The starting design was a nanobody directed at a bacterial YCII-related domain-containing protein. Every structure and outcome described here came from computation, and none was measured in an assay.

Target sequence: MDSEDVPTVAYFLVLLHPAPSRDAAEPPWSAHVAFIDTMTELDVVLLGGEFGSPVAGAEAAYLLHTATRQEAETWAHKDPLVLDRYYVPEVVEWHLVGVAPGAIDPVLRLPK

Starting nanobody: EVQLVESGGGLVQAGGSLRLSCVASGIDVEKAVMAWYRQPPGNERDWVATIFREKLYYADSVKGRFTVSRDNAKNTLYLQMNSLEPEDTATYYCWDLLDDIWGQGTLVTVSS

Backbone model:
């Protein structure tokens, strides 16, 4: 068992909260899809999804694999849904302590 | 340093066509995530299109009328705009997503 810390890669959960000024205008869903696809190809996002019911007000989230919190915040603010003031991102540092073998793997397809 | 310079804007009659250019320096457009945004007078910026590798994404309002392409030898991104409408009047910007660098924009005015 290797007890030494691996490089400073951390996981950051980006929670997407409805923006206070969100109006009835159609959000740029196709831009958001392009953004998520880009992060996927660059191995930045591990998984993402919409909550069945809001969690502390957040409607959706994605999990980022970046070296720093600042990098994760930078990515989150490039999200077209954030730029369009549809969502406000909240970045939470998440230290994973256990994952079932094969449950979530950057090499494997996401569950959904 | 990264610099993006848009050009090709101008006055065009409705139904006409125009091609915008975005000349990049300090990055390789072939490897970049590049996008076009536009800002109508008195309004916020709207996403128009994104290109990354061989993937192209378009806003619904421009699908079938606008085409993004690039010339890697000239390190230039293009936006071909056909069937222009007065609602397409805006300042058009190119954006280097990875470096978060915007051009200064080029004005397109579509007269009826």

Residues are numbered sequentially along each chain, not by an antibody scheme, and all mutations were in the nanobody.

The nanobody sat against a helical surface. In its CDR2, Phe52 rested on the target's Thr38, Glu41 and Leu42, Arg53 and Lys55 formed salt bridges with Glu41, and Tyr57 lay on the target's Ala34 and Asp37. Val33 of CDR1 touched the target's Thr38, while framework Trp47 covered the target's Ser30 and Ala31. In CDR3, Trp95, Leu97, Leu98 and Asp100 gathered around the target's Lys78, with Leu97 also reaching its Phe35 and Trp75. This design served as the first lead.

## Mutant 1: position 52

Changing phenylalanine 52 to histidine was predicted to weaken binding. The CDR2 phenyl ring had lain across the target's Thr38, Glu41 and Leu42, whereas the mutant had no reliable pose. A smaller, more polar ring may have covered this partly hydrophobic patch less well in the starting arrangement. The lead was unchanged.

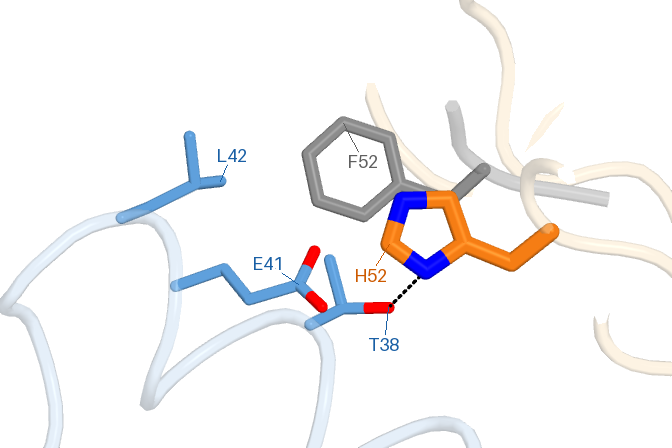
Phenylalanine 52 to histidine near the target's Thr38, Glu41 and Leu42, with the old side chain gray, the new one orange and target residues blue. Each close-up shows one of several predicted models, with close polar atoms joined by dashes; the text counts only contacts that most of the models share.

## Mutant 2: position 55

With lysine 55 changed to valine, predicted affinity decreased. This CDR2 lysine had both leaned on the target's Glu41 and formed a salt bridge with it. Valine is short and uncharged, which may explain why the mutant could not be placed with confidence. Lys55 stayed.

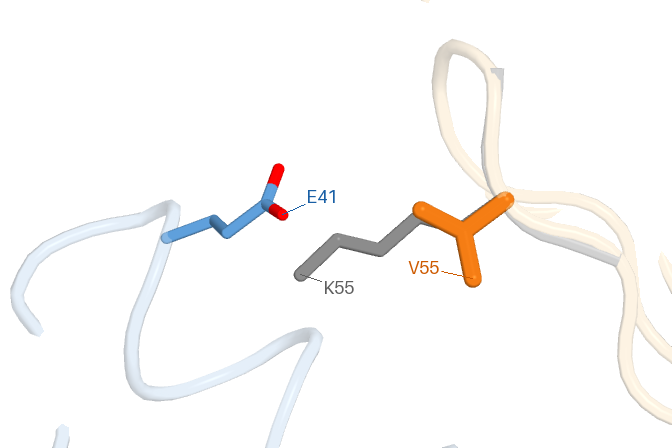
Lysine 55 to valine, laid onto the lead's pose beside the target's Glu41.

## Mutant 3: positions 50 and 98

Threonine 50 to phenylalanine, together with leucine 98 to isoleucine, raised computed binding. In CDR2, Phe50 pressed against the target's Ala34, which threonine had only grazed. In CDR3, Leu98 had contacted the target's Trp75 and made a backbone hydrogen bond with Lys78, while Ile98 just brushed Thr38, Leu42 and Lys78.

The nanobody's Glu44 also met the target's Arg85, and its Lys55 stopped leaning on the target's Glu41. This comparison could not apportion the gain. Both mutations entered the current lead.

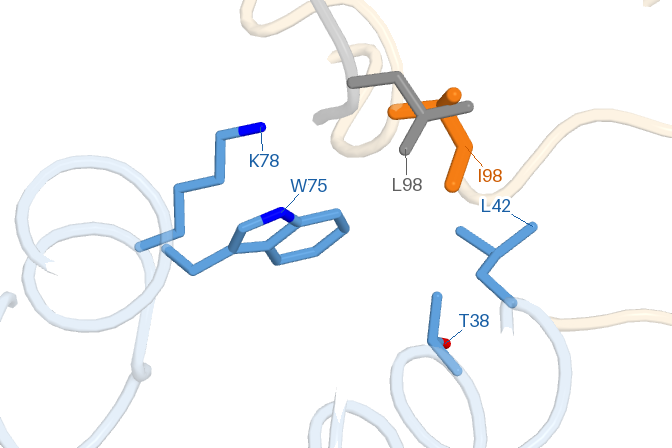
Leucine 98 to isoleucine among the target's Thr38, Leu42, Trp75 and Lys78.

## Mutant 4: position 52

Phenylalanine 52 to histidine, made in this background, was predicted to strengthen binding. Phe52 now touched only the target's Thr38 and Glu41. His52 lay against Asp37 and Thr38 and hydrogen-bonded to Glu41, a polar role that phenylalanine cannot fill.

The nanobody's Trp47 gained a backbone hydrogen bond with the target's Asp84, and its Phe50 reached the target's Ala31. Its Val33, however, left the target's Thr38, and its Asp60 neared the target's like-charged Glu26. The contrast with mutant 1 suggested that histidine's value depended on the surrounding residues. His52 was carried forward.

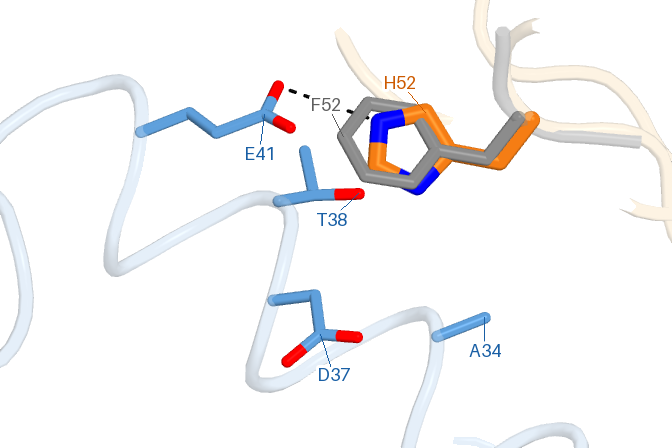
Phenylalanine 52 to histidine beside the target's Ala34, Asp37, Thr38 and Glu41.

## Mutant 5: position 98

Computed binding went down when isoleucine 98 was returned to leucine. In the current lead, Ile98 had settled against the target's Leu42. Leucine kept the backbone hydrogen bond with the target's Lys78 but missed Leu42, and the nanobody's His52 lost contact with the target's Asp37. The two side chains are isomers, so the position of the branch probably mattered. Ile98 was retained.

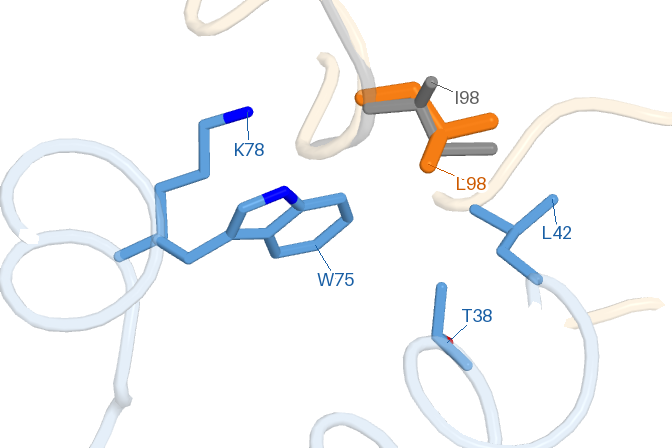
Isoleucine 98 to leucine near the target's Thr38, Leu42, Trp75 and Lys78.

## Mutant 6: positions 57 and 97

Pairing tyrosine 57 to methionine with leucine 97 to arginine cut predicted affinity sharply. Tyr57 had covered the target's Ser30 and Ala34, while Leu97 had nestled against its Phe35 and Trp75. No dependable pose emerged. Losing a flat ring could have hurt, as could putting a positive charge near the target's Lys78. Neither mutation was kept.

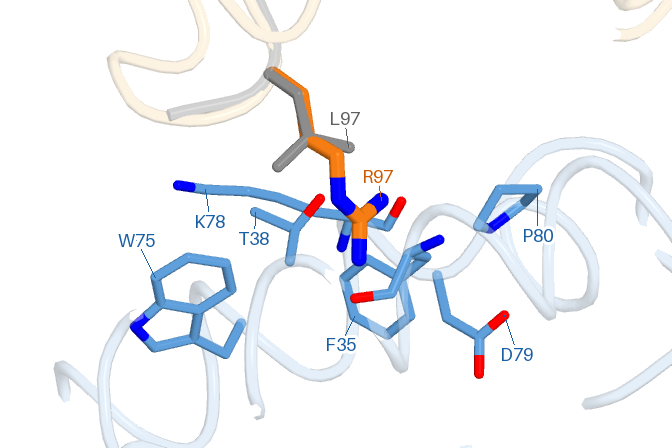
Leucine 97 to arginine, laid onto the lead's pose near the target's Phe35, Trp75 and Lys78.

## Mutant 7: positions 50 and 57

Phenylalanine 50 to leucine and tyrosine 57 to phenylalanine were together predicted to weaken binding. Leu50 kept the target's Ala34 but lost Ala31, and Phe57 covered the target's Ser30 and Ala34 as tyrosine had. In CDR3, Ile98 gained the target's Thr38 while Leu97 slipped off its Trp75. The cost could have come from shifted packing or the missing hydroxyl, and the current lead stood.

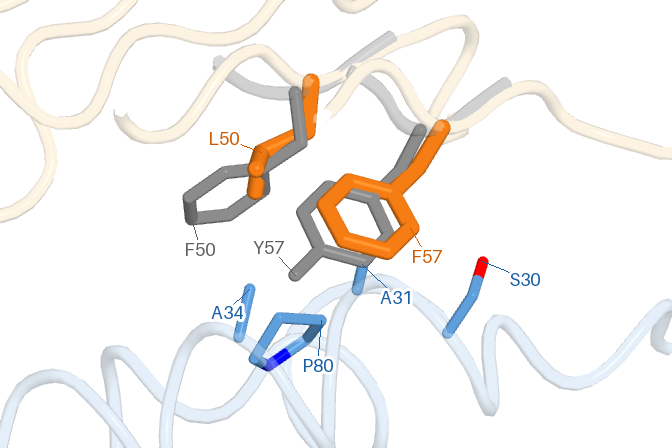
Tyrosine 57 to phenylalanine and phenylalanine 50 to leucine, with the target's Ser30, Ala31, Ala34 and Pro80.

## Mutant 8: position 98

Isoleucine 98 to aspartate brought a large drop in computed binding. Isoleucine's contact with the target's Leu42 and backbone hydrogen bond with Lys78 gave way to an uncertain pose. A carboxylate is costly to remove from water and probably suited this nonpolar spot poorly, even with a lysine nearby. The mutation was discarded.

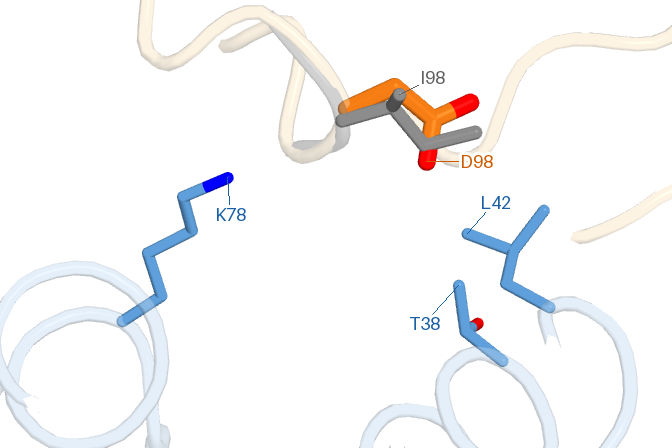
Isoleucine 98 to aspartate, laid onto the lead's pose near the target's Thr38, Leu42 and Lys78.

## Mutant 9: position 57

Predicted affinity decreased steeply with tyrosine 57 to glutamine. The ring had rested on the target's Ser30 and Ala34, and without it the nanobody found no convincing placement. Small helix residues leave a shallow surface, which a broad ring probably covered better than a flexible amide could. Tyr57 remained.

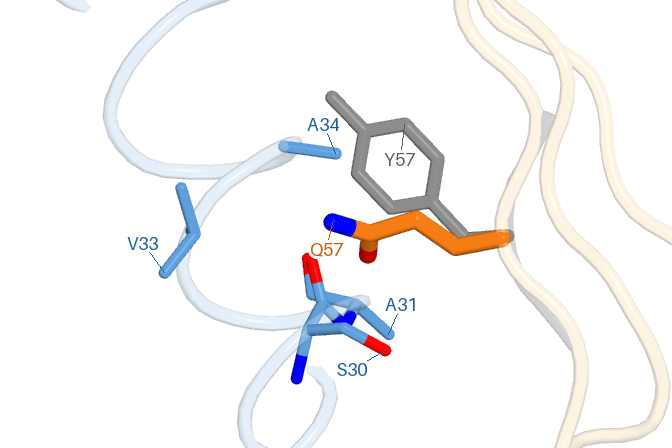
Tyrosine 57 to glutamine, laid onto the lead's pose beside the target's Ser30, Ala31, Val33 and Ala34.

## Mutant 10: positions 58 and 97

Tyrosine 58 to valine, combined with leucine 97 to aspartate, was predicted to weaken binding greatly. Tyr58 in CDR2 had only skimmed the target's Ser30, whereas Leu97 had sat against its Phe35 and Trp75. The pose became unreliable. A charge facing those aromatic rings seemed the likelier cause, though the mutations were not separated. Both were dropped.

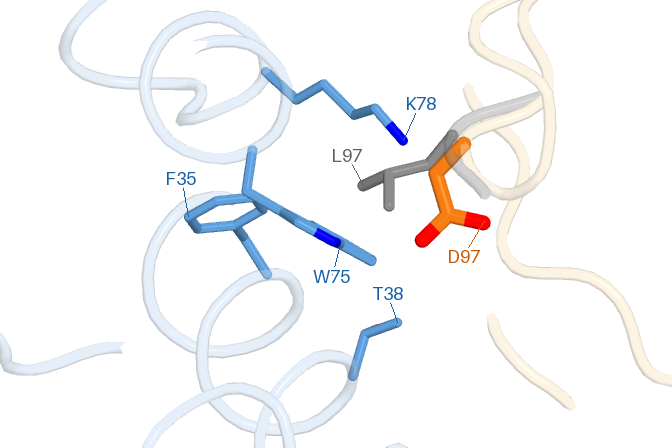
Leucine 97 to aspartate, laid onto the lead's pose among the target's Phe35, Thr38, Trp75 and Lys78.

## Mutant 11: position 50

When phenylalanine 50 was returned to threonine, predicted affinity increased. Threonine only grazed the target's Ala31 and Ala34, where the ring had made full contact, but the nanobody's Val33 and Ile98 both gained the target's Thr38. Less bulk may have let these neighbors settle against the helix. A mutation that arrived in a favorable pair thus proved dispensable, and this mutant became the current lead.

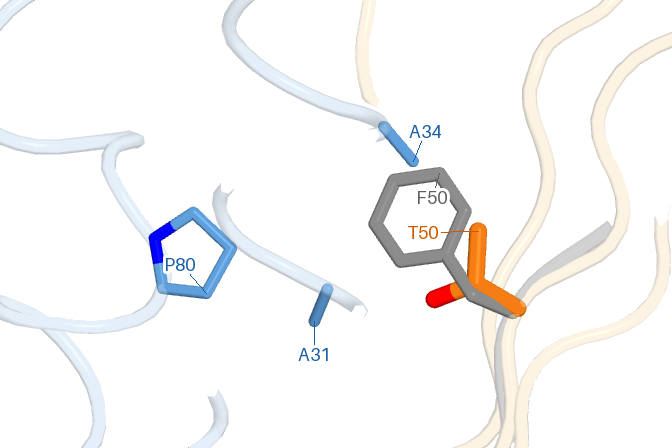
Phenylalanine 50 to threonine near the target's Ala31, Ala34 and Pro80.

## Mutant 12: positions 98 and 100

Isoleucine 98 to arginine plus aspartate 100 to threonine sent computed binding far down. Ile98 had touched the target's Thr38 and Leu42, and Asp100 had lain against its Lys78. The mutant lacked a trustworthy pose. Adding a positive charge and removing a negative one beside that lysine may have compounded the loss of nonpolar contact. The current lead was kept.

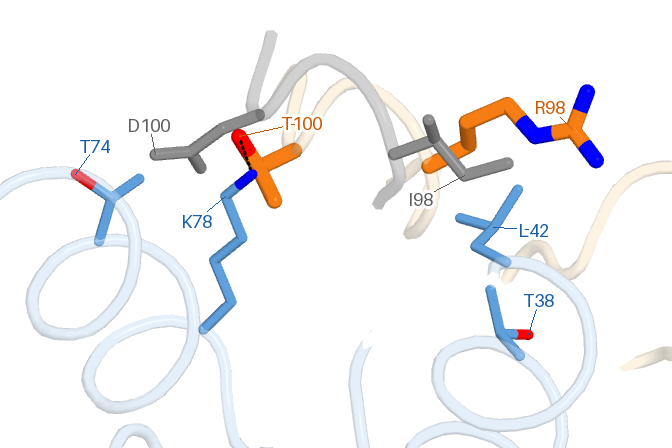
Isoleucine 98 to arginine and aspartate 100 to threonine, with the target's Thr38, Leu42, Thr74 and Lys78.

## Mutant 13: position 54

Glutamate 54 to lysine lowered predicted affinity substantially. Neither residue at this CDR2 position made lasting contact with the target, so local contacts did not explain the result. Farther away, framework Trp47 lost its backbone hydrogen bond with the target's Asp84, and framework Asp60 lost its packing and backbone hydrogen bond with the target's Glu26. The charge reversal may have shifted how the nanobody sat. Glu54 stayed.

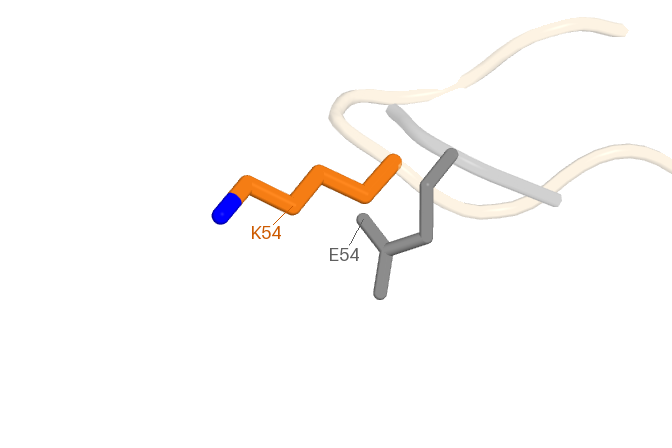
Glutamate 54 to lysine, with no target residue close enough to be drawn.

## Mutant 14: position 29

Valine 29 to leucine was predicted to weaken binding markedly. This CDR1 position had no persistent target contact with either side chain, although the backbone hydrogen bond between the nanobody's Trp47 and the target's Asp84 disappeared. The contacts offered little explanation for so large an effect. The current lead kept Val29.

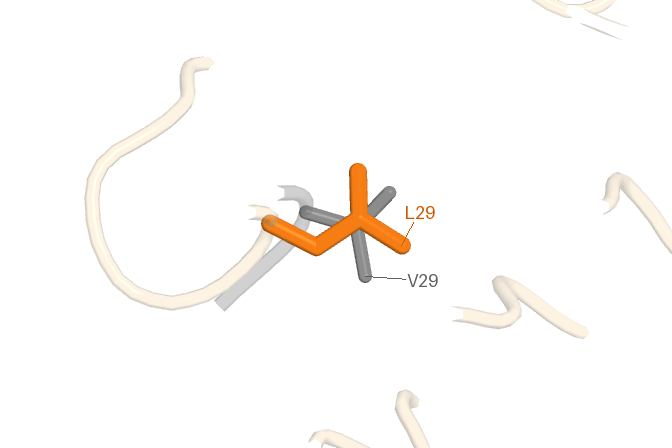
Valine 29 to leucine, with no target residue near enough to be drawn.

## Mutant 15: positions 97 and 98

Computed binding fell a long way with leucine 97 to isoleucine and isoleucine 98 to leucine. Leu97 had faced the target's Phe35 and Trp75, Ile98 had faced its Thr38 and Leu42, and both had made backbone hydrogen bonds with its Lys78. Swapping them preserved the composition but left no clear pose, suggesting that shape mattered as well as hydrophobicity. The swap was not adopted.

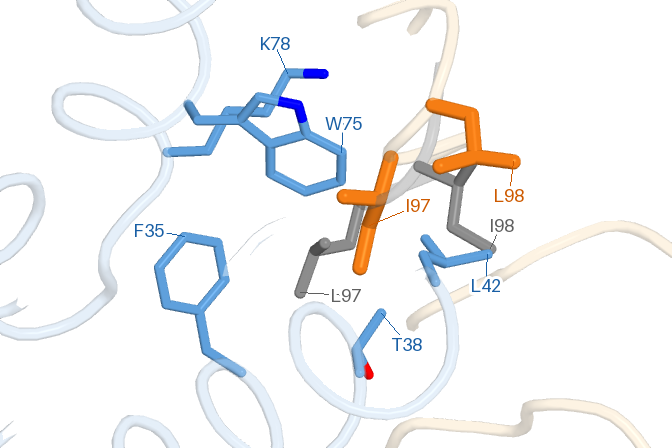
Isoleucine 98 to leucine and leucine 97 to isoleucine, with the target's Phe35, Thr38, Leu42, Trp75 and Lys78.

## Mutant 16: positions 33 and 97

Valine 33 to threonine alongside leucine 97 to glycine caused a large decrease in predicted affinity. Val33 had touched the target's Thr38, and Leu97 its Phe35 and Trp75, but the mutant could not be positioned reliably. Threonine resembles valine in shape, whereas glycine removes the side chain and loosens the loop, making it the stronger suspect. Neither was carried forward.

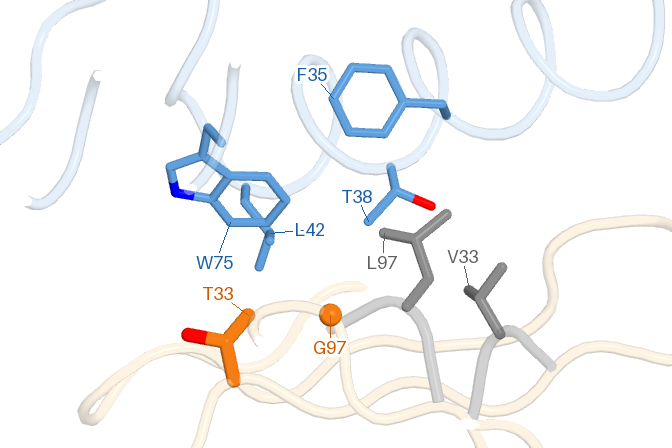
Leucine 97 to glycine and valine 33 to threonine, with the target's Phe35, Thr38, Leu42 and Trp75.

## Mutant 17: position 97

With leucine 97 changed to methionine, computed binding went down. Methionine kept the target's Phe35 and the backbone hydrogen bond with Lys78, but traded Trp75 for Thr38. The framework also lost Trp47's hydrogen bond with the target's Asp84 and Asp60's contacts with the target's Glu26. An unbranched chain apparently fitted the aromatic patch less well, and Leu97 was retained.

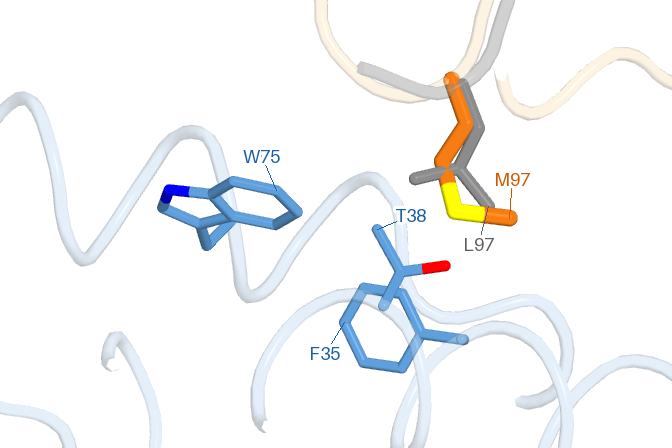
Leucine 97 to methionine beside the target's Phe35, Thr38 and Trp75.

## Mutant 18: positions 33 and 100

Valine 33 to glutamine with aspartate 100 to leucine was predicted to weaken binding severely. The old residues had touched the target's Thr38 and Lys78, respectively, and the new pair yielded no credible pose. Glutamine may have been too long for the space, or leucine a poor partner for the lysine. The current lead was unchanged.

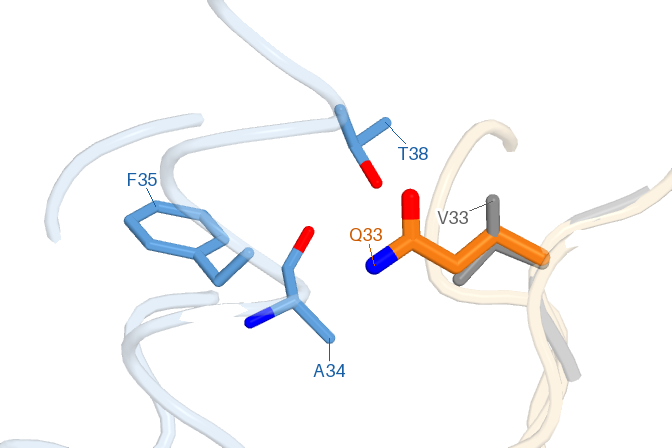
Valine 33 to glutamine, laid onto the lead's pose near the target's Ala34, Phe35 and Thr38.

## Mutant 19: positions 29 and 33

Valine 29 to leucine together with valine 33 to asparagine increased predicted affinity. Leu29 made no lasting target contact. Where Val33 had simply touched the target's Thr38, Asn33 hydrogen-bonded to it and to the backbone of the target's Ala34. The nanobody's His52 gained packing and a hydrogen bond with the same Thr38, its Leu97 gained packing on the target's Lys78, and its Asp60 stopped leaning on the target's Glu26.

Because Leu29 alone had lowered computed binding in the same background, the short amide of Asn33 probably drove the gain, though it was never tried alone. Both mutations were kept.

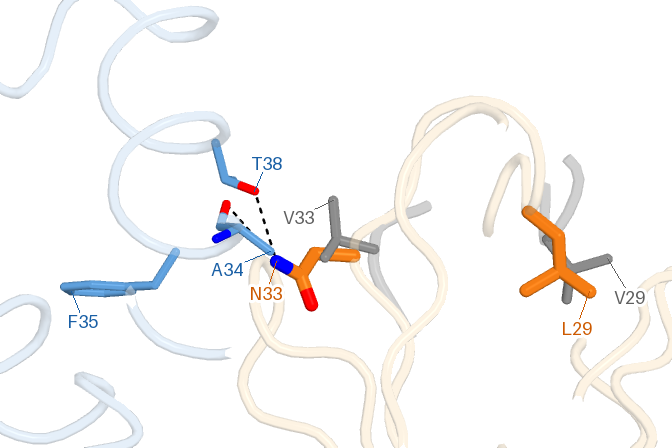
Valine 33 to asparagine and valine 29 to leucine, with the target's Ala34, Phe35 and Thr38.

## What the target wants

Mutant 19 was the best design overall, with a confidently modelled interface and predicted binding far stronger than at the start. It differed from the starting nanobody in Leu29, Asn33, His52 and Ile98.

Final nanobody: EVQLVESGGGLVQAGGSLRLSCVASGIDLEKANMAWYRQPPGNERDWVATIHREKLYYADSVKGRFTVSRDNAKNTLYLQMNSLEPEDTATYYCWDLIDDIWGQGTLVTVSS

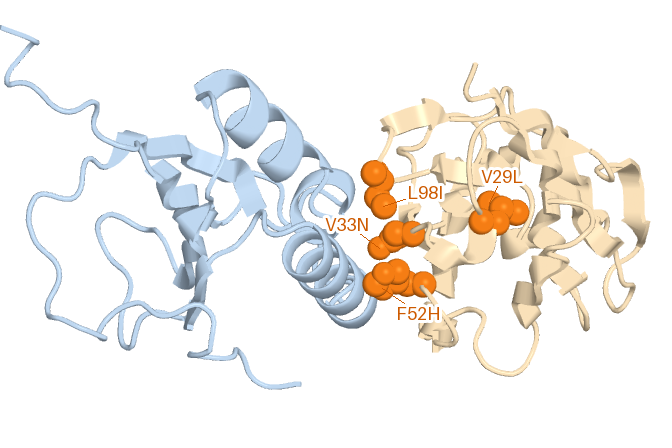
The final complex, with the target pale blue, the nanobody pale orange and the side chains that differ from the start as orange spheres.

Along the target's helix from Ser30 to Leu42, the predictions favored a mix of polar partners and close packing. The nanobody's Asn33 and, in the right background, His52 supplied hydrogen bonds around the target's Thr38 and Glu41, and its Arg53 formed a salt bridge with that glutamate. Aromatic Tyr57 covered the target's Ser30 and Ala34, while small threonine was preferred at the nanobody's position 50 once His52 was present.

In CDR3, they favored precisely shaped hydrophobic residues: leucine at 97 against the target's Phe35 and isoleucine at 98 against its Thr38 and Leu42. Both made backbone hydrogen bonds with the target's Lys78, which the nanobody's Trp95 and Asp100 also contacted. Framework Tyr37 and residues 44 to 47 extended the interface to the target's Leu83, Asp84 and Arg85.

The predictions argued against charges at the nanobody's positions 97 and 98, swapping those two side chains, or losing the ring at 57. They also cautioned against treating positions without target contacts, such as 29 and 54, as free to change.